Student: What are the two proteins? I have these sequences.

The target, a bacterial GDSL-like lipase/acylhydrolase: MLVREACVFGDSIARGVILDDQGSYKPLKDCFASLAAEELGVALINKARFGCTIAKGREIIERTLDRFLGKSKEPVFDYVFLEFGGNDCDFRWDEISVRPHAQHLPATPPELFVKHYSEVIEELRARGLKPILLTLPPLVAERYFAWFTRTGLDQEAILMWLGDVEFIYRWHESYSCLVWEIGEKYDAPVIDIRKSFLEQRNYQRFLCKDGIHPNVEGHSLIKAEIVAFARQHLVES

The starting binder, a nanobody: QVQLQESGGGLVQPGGSLRLSCAASGSISGLWTLGWYRQPPGKQREWVATIIRSGVLRYADSVKGRFAISRDNAKNTVYLQMNDLKPEDTAVYYCNAGDRFFASWGQGTQVTVSS

Predicted complex (target, then binder):
Amino acid sequence: MLVREACVFGDSIARGVILDDQGSYKPLKDCFASLAAEELGVALINKARFGCTIAKGREIIERTLDRFLGKSKEPVFDYVFLEFGGNDCDFRWDEISVRPHAQHLPATPPELFVKHYSEVIEELRARGLKPILLTLPPLVAERYFAWFTRTGLDQEAILMWLGDVEFIYRWHESYSCLVWEIGEKYDAPVIDIRKSFLEQRNYQRFLCKDGIHPNVEGHSLIKAEIVAFARQHLVES
Amino acid sequence: QVQLQESGGGLVQPGGSLRLSCAASGSISGLWTLGWYRQPPGKQREWVATIIRSGVLRYADSVKGRFAISRDNAKNTVYLQMNDLKPEDTAVYYCNAGDRFFASWGQGTQVTVSS
């Protein structure tokens, strides 16, 4: 039996971080990546990091490739799963709280997000690896707004800048759209985990109380989508 | 993640002053908010004051003009200067610091204002 390895890069979602009932972030042992890898019989190398943007992810990818592949070695793993955007699209809410009438940019503006993501894809392919992109799980705007303002930010000021709380959701969704556009441009497979959530009548139940991290059931939902995709598109025929 | 420890509480007469300190185990300069909360006897914890990372200060209406929050990044310490204290300021005072994901709380320091 031939055992293959897969590598995942991404943020806290791919790392398997959940928010528990006590309000603490914990790694979930049976996160979607671990469960999917176990079900598919693939060894997993998980390089996802809490709070990671595409720019930081690119640094981690470069370091990982140098360590595992070297200049002339064959790839240790064939597929590389990429899960970025959630931190890139986020704002300095502390700055918005004090200057709600000013212009504010996300951590990674759309053009730079596309640029970094594109370069990551090119670098992986130059090394003979096969990038697979993940869309973002949708967030729950009201929960996230309550969560990030809980330490004393000015909710009224931030809401004034937002226009309405659901801008948080729409802006986040626009980065899933960017992931799709990048996948189409590079003819790279995209696993649409966002759609798996949006098809649920009450997708909010799959997210932690911070409104941004999938809970245990949300991880199961993501795992099912990844397994289905892999069996349909990644198993040899 | 950062550990917080309050000090400076005690018994004081109405009209008196106290200065609370909050020592952090690590750097506070990068956090979004540094703040003070209080829990009066038999009541819910309530917000008192916040320093936003930018330096902007915010106060609850009940303490505005009487309390002053400040910080010393070199010492990783947050302060609450409390003046013109009133019996209704009696509470356990908690230091809080955080960002988008994390919030740390101190263990609290008792402030009692009684004649």
């Amino acid at each position: 039996m031939l055992v293959r390895e897969a590598c995942v890069f991404g943020d806290s979602i791919a790392r398997g971080v959940i928010l528990d009932d006590q309000g603490s972030y914990k790694p979930l042992k049976d996160c979607f990546a671990s469960l999917a890898a176990e079900e598919l019989g693939v060894a997993l190398i998980n390089k996802a990091r809490f709070g990671c943007t595409i720019a930081k992810g690119r640094e981690i990818i470069e370091r990982t490739l140098d360590r595992f592949l070297g200049k002339s070695k064959e790839p240790v793993f064939d597929y590389v799963f990429l899960e970025f955007g959630g931190n890139d699209c986020d704002f300095r809410w502390d700055e918005i709280s004090v200057r709600p009438h000013a212009q504010h940019l996300p951590a990674t503006p759309p053009e730079l997000f596309v640029k970094h993501y594109s370069e990551v894809i090119e670098e992986l392919r130059a090394r003979g690896l096969k990038p697979i992109l993940l869309t973002l799980p949708p967030l729950v705007a009201e929960r996230y707004f309550a969560w990030f303002t809980r330490t004393g930010l000015d909710q009224e000021a931030i809401l004034m800048w937002l226009g309405d709380v659901e801008f948080i959701y729409r802006w986040h969704e626009s980065y899933s759209c960017l992931v799709w556009e990048i996948g189409e441009k590079y003819d790279a497979p995209v696993i649409d985990i966002r759609k798996s959530f949006l098809e649920q009548r009450n997708y909010q139940r799959f997210l932690c109380k911070d409104g941004i991290h999938p809970n245990v059931e949300g991880h199961s939902l993501i795992k099912a989508e990844i397994v289905a995709f892999a069996r349909q598109h990644l198993v040899e025929s | 993640q950062v550990q917080l420890q309050e000090s400076g509480g005690g018994l004081v007469q109405p009209g008196g002053s106290l200065r609370l300190s909050c020592a952090a185990s690590g750097s506070i300069s990068g956090l979004w908010t540094l703040g003070w909360y209080r829990q009066p006897p038999g009541k819910q914890r309530e917000w008192v004051a916040t320093i936003i990372r930018s330096g902007v200060l915010r106060y609850a209406d009940s303490v505005k003009g009487r309390f002053a929050i400040s910080r010393d990044n070199a010492k990783n310490t947050v302060y609450l200067q409390m003046n013109d204290l009133k019996p209704e300021d009696t509470a356990v005072y908690y230091c809080n610091a955080g960002d988008r994901f994390f919030a740390s709380w101190g263990q609290g320091t008792q402030v009692t204002v009684s004649s």

Tutor: The site is largely helix and loop, including the target's Asp90 to Arg99 and Tyr144 to Asp154, with Tyr25, Phe50, Ile212 and His213. All three nanobody binding loops, the CDRs, reach it. Numbering is sequential along each chain, with no antibody scheme. The structures are predicted, and every verdict on binding is computed from them, not measured. We compare each mutant with the template, the best design so far, and all changes are in the binder.

Student: What happens with serine in place of Thr33, isoleucine in place of Arg100 and tyrosine in place of Phe102?

Tutor: That mutant is predicted to bind far worse, with no reliable placement. In the template, Arg100 of CDR3 forms a salt bridge with the target's Asp90 and hydrogen bonds to its Asn87 and Tyr144. Isoleucine's side chain can do neither, a plausible cause, though the changes are not separated.

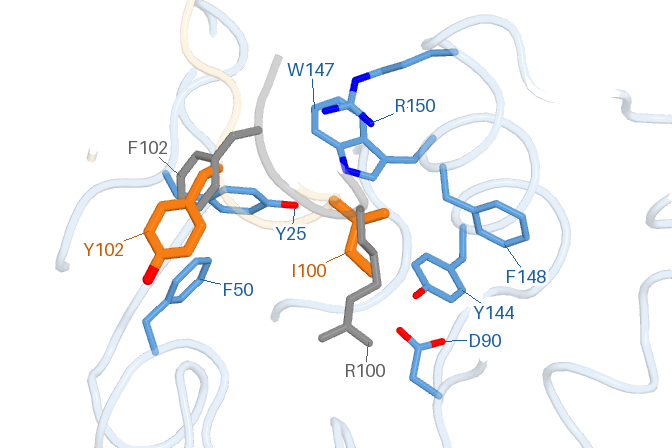
Isoleucine in place of Arg100 and tyrosine in place of Phe102 near the target's Asp90, Tyr144, Tyr25 and Phe50, with old side chains gray, new ones orange and target residues blue. Throughout, dashed lines are the polar contacts of just the one model drawn; the text counts only contacts that most of the models share.

Student: And isoleucine in place of Thr33, histidine in place of Ser54 and tyrosine in place of Phe102?

Tutor: These are predicted to diminish binding sharply, leaving the pose uncertain. Thr33, in CDR1, hydrogen bonds to the target's Thr151, and isoleucine lacks its hydroxyl. Histidine also adds bulk in CDR2, where serine just grazes the target's Val98. Either could matter.

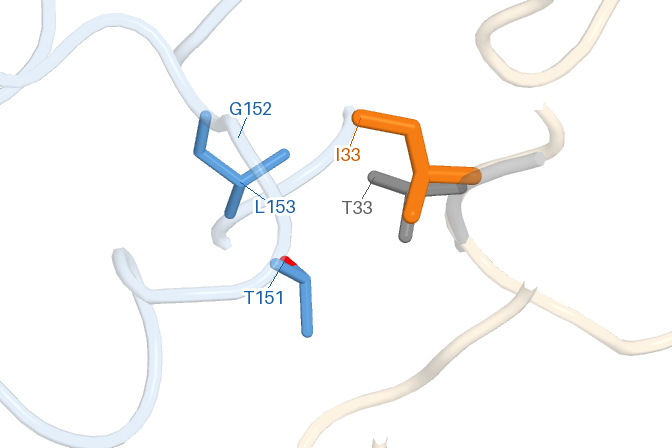
Isoleucine in place of Thr33, beside the target's Thr151, Gly152 and Leu153.

Student: What about histidine in place of both Gly98 and Arg100?

Tutor: The pair is predicted to be very damaging, and no dependable complex emerges. Histidine is shorter than arginine and mostly neutral, so probably a poor partner for the target's Asp90. A ring at position 98 may also crowd the target's Thr151.

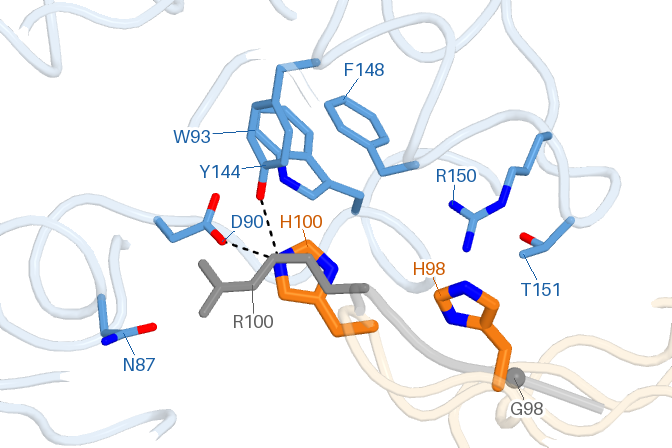
Histidine in place of Gly98 and Arg100, near the target's Thr151, Asp90 and Tyr144.

Student: Suppose we put asparagine in place of Ile52 and methionine in place of Ser54.

Tutor: The mutant is predicted to bind worse. Ile52 rests against the target's Asp94 and Val98, which the polar asparagine only brushes. Methionine reaches the target's Arg99, apparently without compensating, and the binder's framework Tyr37 loses its hydrogen bond to the target's Arg150 backbone.

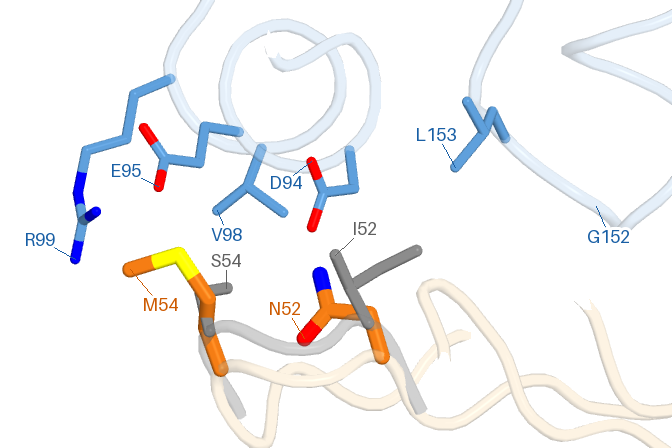
Asparagine in place of Ile52 and methionine in place of Ser54, near the target's Asp94, Val98 and Arg99.

Student: How about alanine in place of Ser54 and leucine in place of Val56?

Tutor: Together they are predicted to boost binding, and this becomes the template. Alanine settles against the target's Val98, which serine hardly reaches, and leucine keeps valine's contact there. Nonpolar company probably suits that greasy side chain, though neither change can take sole credit.

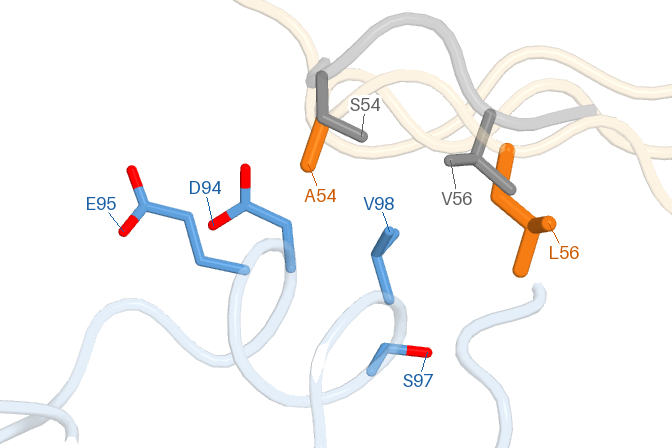
Alanine in place of Ser54 and leucine in place of Val56, near the target's Ser97 and Val98.

Student: What do valine in place of Leu34 and glycine in place of Ile52 do?

Tutor: They are predicted to diminish binding greatly. Position 34, in CDR1, has no lasting target contact either way. Glycine gives up isoleucine's packing against the target's Asp94, Val98 and Leu153, and the binder's Thr33 loses Leu153 too. Thinner packing may outweigh a new hydrogen bond from the binder's Tyr37 to the target's Gly152 backbone.

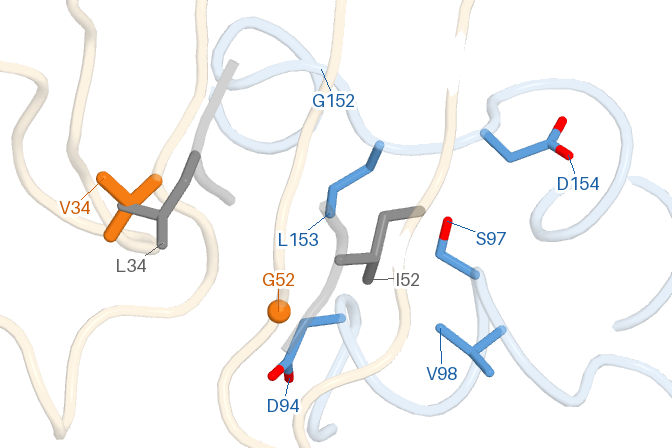
Glycine in place of Ile52 and valine in place of Leu34, with the target's Asp94, Val98 and Leu153.

Student: And arginine in place of Trp32, with tyrosine in place of Arg58?

Tutor: This is predicted to be severely damaging, with no trustworthy pose. Trp32 in CDR1 lies against the target's Trp93, Asp94 and Leu153, a largely hydrophobic patch that probably suits a broad ring better than a charge. Tyrosine, meanwhile, cannot keep Arg58's salt bridge from CDR2 to the target's Asp154.

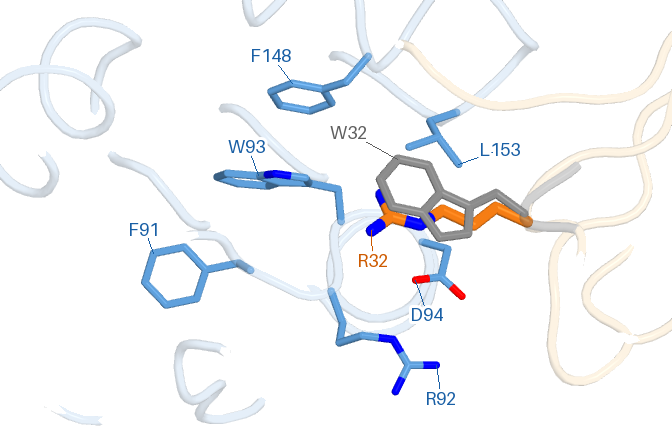
Arginine in place of Trp32, laid onto the template's pose, near the target's Trp93, Asp94 and Leu153.

Student: What about glycine in place of Ile52, alanine in place of Gly98 and tyrosine in place of Phe102?

Tutor: This mutant is predicted to bind better and becomes the template. Alanine's methyl meets the target's Thr151, and tyrosine keeps the aromatic contact with its Tyr25 and Phe50. Position 52 again loses its contacts, and the binder's Thr33 loses a hydrogen bond to Thr151, but its Leu56 gains the target's Leu153. The added packing may compensate; the effect of Gly52 seems to depend on accompanying changes.

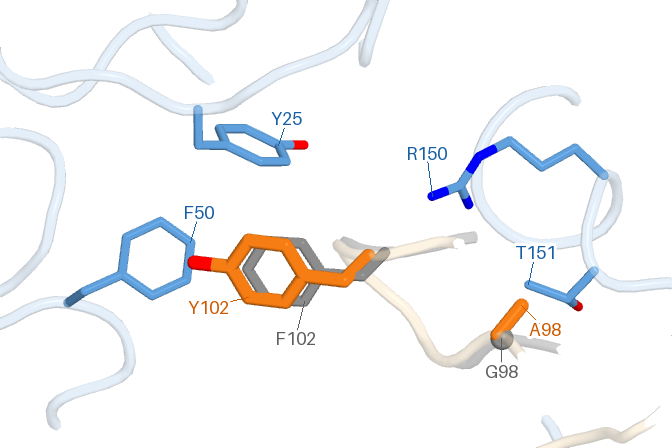
Tyrosine in place of Phe102 and alanine in place of Gly98, beside the target's Tyr25, Phe50 and Thr151.

Student: How does it fare with isoleucine in place of Leu56 and proline in place of Arg100?

Tutor: Binding is predicted to be far worse, and the placement is unresolved. Proline lacks both the charge that pairs with the target's Asp90 and a backbone NH, which could disrupt Arg100's backbone bonding to the target's Trp147 and Arg150. Isoleucine's different branching might also disturb packing against the target's Val98 and Leu153.

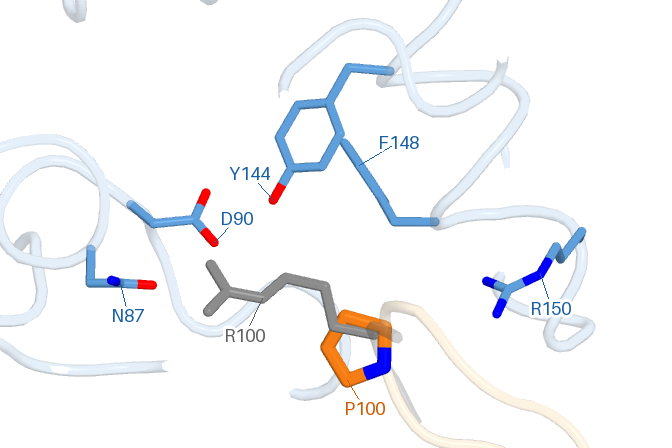
Proline in place of Arg100, laid onto the template's pose, near the target's Asp90, Tyr144 and Arg150.

Student: Take valine in place of Leu56, and lysine in place of both Arg58 and Arg100.

Tutor: That is predicted to diminish binding drastically, without a credible pose. Lysine keeps the charge but lacks arginine's flat, multi-donor tip. That tip may matter where Arg100 meets the target's Asn87, Asp90 and Tyr144, or where Arg58 meets its Gly152 backbone. The shorter valine could contribute too.

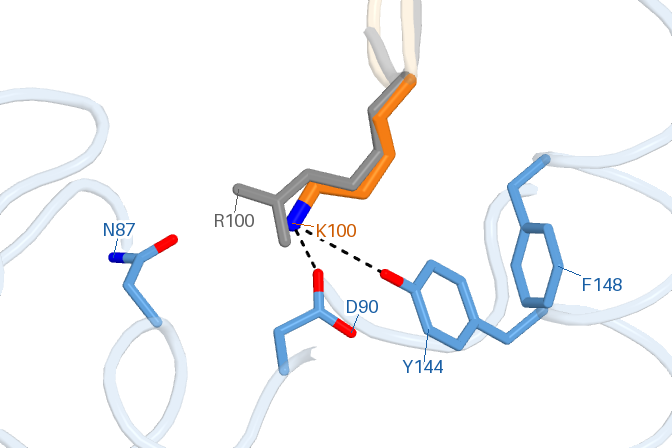
Lysine in place of Arg100, near the target's Asn87, Asp90 and Tyr144.

Student: What about leucine in place of Thr33, asparagine in place of Ala98 and leucine in place of Tyr102?

Tutor: The set is predicted to be highly damaging, and the binder finds no clear position. Leucine cannot copy Thr33's hydroxyl, and asparagine enlarges position 98, both beside the target's Thr151. The ring facing the target's Tyr25 and Phe50 also goes. Any of these could be responsible.

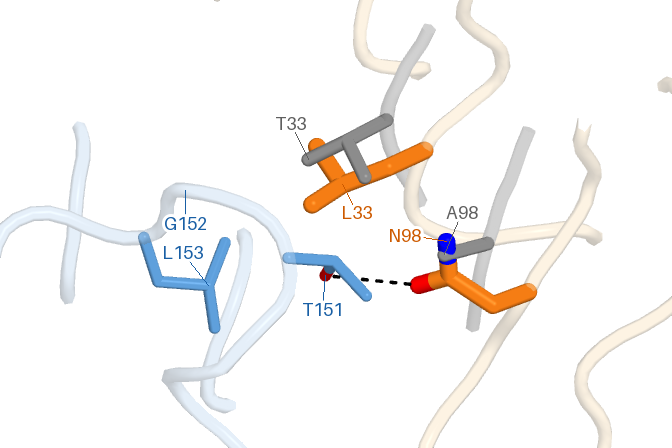
Leucine in place of Thr33 and asparagine in place of Ala98, near the target's Thr151 and Leu153.

Student: And serine in place of Ala54, with phenylalanine in place of Tyr102?

Tutor: Restoring those starting residues is predicted to diminish binding substantially. Alanine sits against the target's Glu95 in this template, while serine only skims its Val98. The binder's Thr50 and Leu56 also lose the target's Gly152 and Leu153, suggesting that CDR2 loosens. Phenylalanine keeps tyrosine's partners, so the contacts do not show what the hydroxyl contributes.

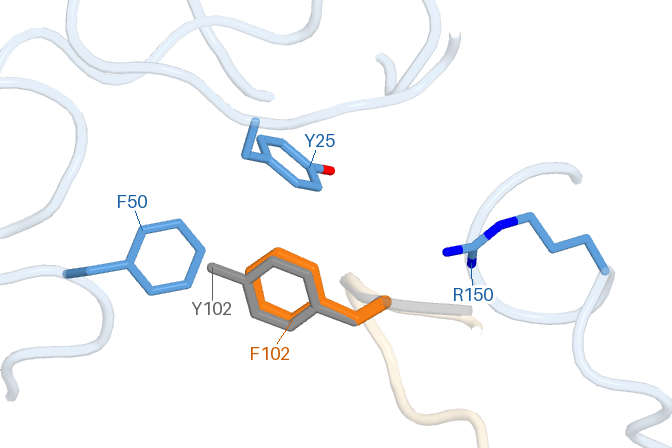
Phenylalanine in place of Tyr102, beside the target's Tyr25, Phe50 and Arg150.

Student: What happens with histidine in place of Arg100 and arginine in place of Tyr102?

Tutor: The mutant is predicted to bind much worse, with no settled pose. Arginine at position 102 apparently cannot stand in for the one that pairs with the target's Asp90. It also replaces a ring suited to the target's Tyr25 and Phe50 with a positive charge near its Arg150.

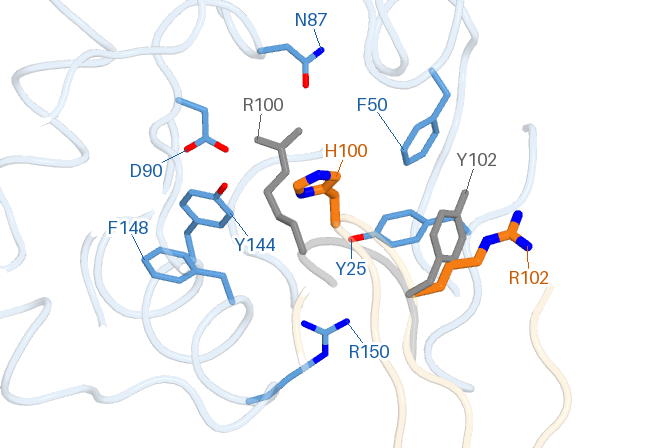
Histidine in place of Arg100 and arginine in place of Tyr102, laid onto the template's pose, with the target's Asp90, Tyr25 and Phe50.

Student: How about tryptophan in place of both Ala54 and Asp99, and tyrosine in place of Arg100?

Tutor: These are predicted to be heavily damaging, and no convincing complex forms. Asp99 only brushes the target's Arg150 and Thr151, but light contact need not mean room for tryptophan. Position 54 may be crowded too, and tyrosine cannot make the salt bridge to the target's Asp90.

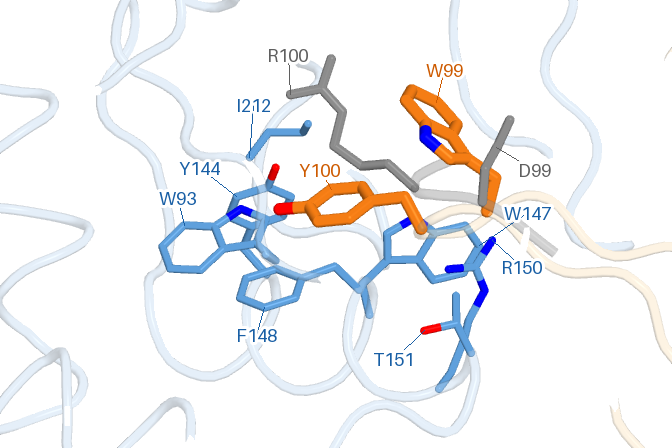
Tyrosine in place of Arg100 and tryptophan in place of Asp99, laid onto the template's pose, near the target's Tyr144, Trp147 and Arg150.

Student: And valine in place of Leu34, with aspartate in place of Ala103?

Tutor: The pair is predicted to be advantageous, giving a new template. Val34 has no persistent target contact, and Asp103 in CDR3, like alanine, only grazes the target's Arg150. Its negative charge may still favor that neighbor. The binder's Asp99 and Tyr102 gain backbone hydrogen bonds to Arg150, while its Phe101 loses one. Its Thr33 and Tyr102 also lose packing against the target's Leu153 and Tyr25 respectively, so the contacts only partly explain the gain.

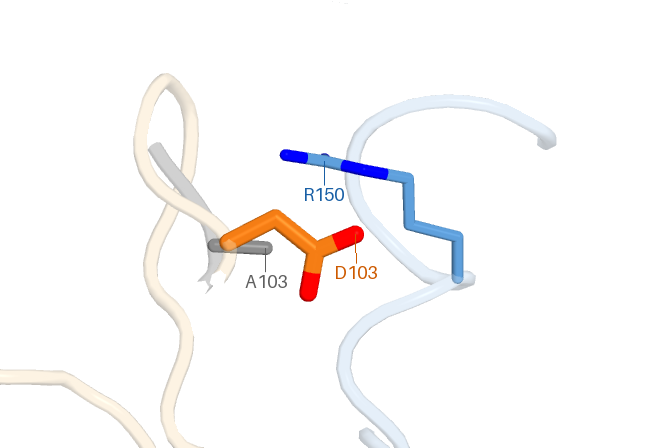
Aspartate in place of Ala103, near the target's Arg150.

Student: What about serine in place of Leu56 and arginine in place of Ala98?

Tutor: Binding is predicted to be far worse. Serine abandons leucine's hydrophobic contacts with the target's Val98 and Leu153. Arginine still meets the target's Thr151, but the binder's Trp32 and Thr33 lose their hold there, perhaps through crowding. The binder's Thr50 loses the target's Gly152, although its Tyr102 gains packing on Phe50.

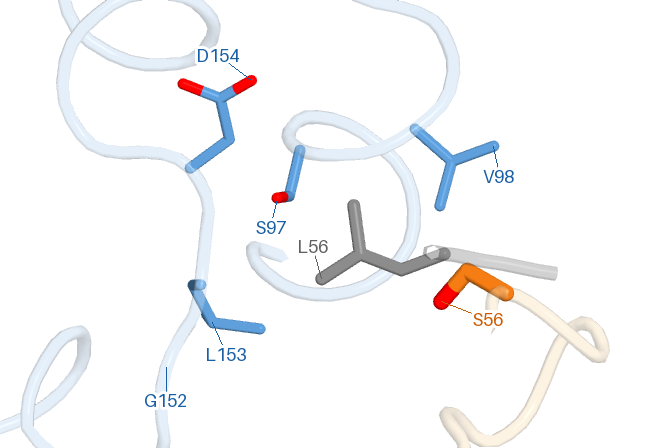
Serine in place of Leu56, near the target's Val98 and Leu153.

Student: And serine in place of Trp32, lysine in place of Arg100 and tyrosine in place of Phe101?

Tutor: They are predicted to diminish binding steeply, leaving the pose in doubt. Serine is too small to span tryptophan's patch, which includes the target's Trp93, Phe148 and Leu153. Lysine alters the pairing with the target's Asp90, and tyrosine adds a hydroxyl where Phe101 nestles among its Tyr25, Phe50, Ile212 and His213. Their separate costs are unknown.

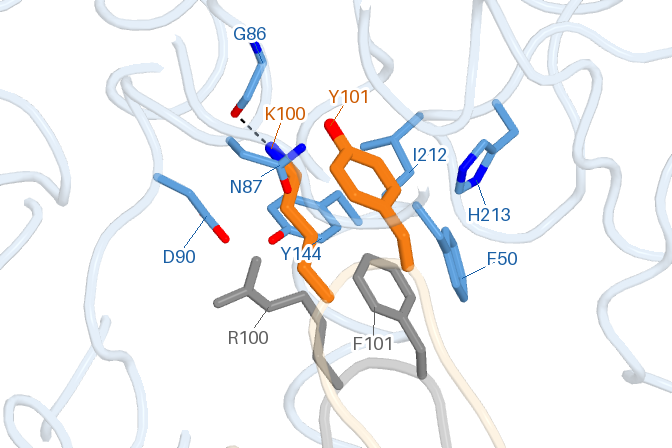
Lysine in place of Arg100 and tyrosine in place of Phe101, near the target's Asp90, Phe50, Ile212 and His213.

Student: Which design comes out best overall?

Tutor: The current template, carrying Val34, Gly52, Ala54, Leu56, Ala98, Tyr102 and Asp103. It is predicted to bind far better than the start, with a confidently modelled interface.

Its sequence: QVQLQESGGGLVQPGGSLRLSCAASGSISGLWTVGWYRQPPGKQREWVATIGRAGLLRYADSVKGRFAISRDNAKNTVYLQMNDLKPEDTAVYYCNAADRFYDSWGQGTQVTVSS

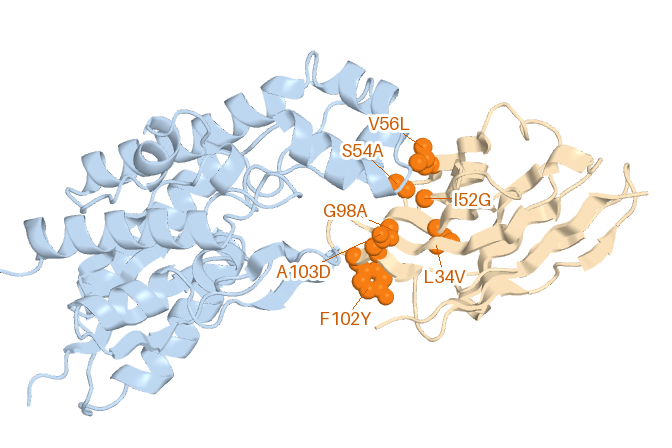
The whole final complex, with the target pale blue, the binder pale orange and side chains that differ from the start as orange spheres.

Student: So what does this target want from a binder?

Tutor: The predictions favor arginine at binder position 100, facing the target's Asp90 and Tyr144. Every mutant replacing it loses a reliable pose, even with lysine, though each carries other changes. They favor aromatic rings too: Trp32 against the target's Trp93, Phe148 and Leu153, Phe101 among its Tyr25, Phe50, Ile212 and His213, and tyrosine at 102.

In CDR2, they favor small Ala54, hydrophobic Leu56 against the target's Val98 and Leu153, and Arg58 by its Gly152 and Asp154. Beside the target's Thr151, they favor compact Thr33 and Ala98. Near its Arg150, they favor CDR3 backbone hydrogen bonds and possibly an acidic residue at 103.

They argue against bulk at 33, 54 or 98, a small polar residue at 56, and losing the rings or the arginines at 58 and 100. Gly52 and Val34 each appear in an improved mutant yet fare poorly when introduced together, so these preferences are best read as belonging to combinations.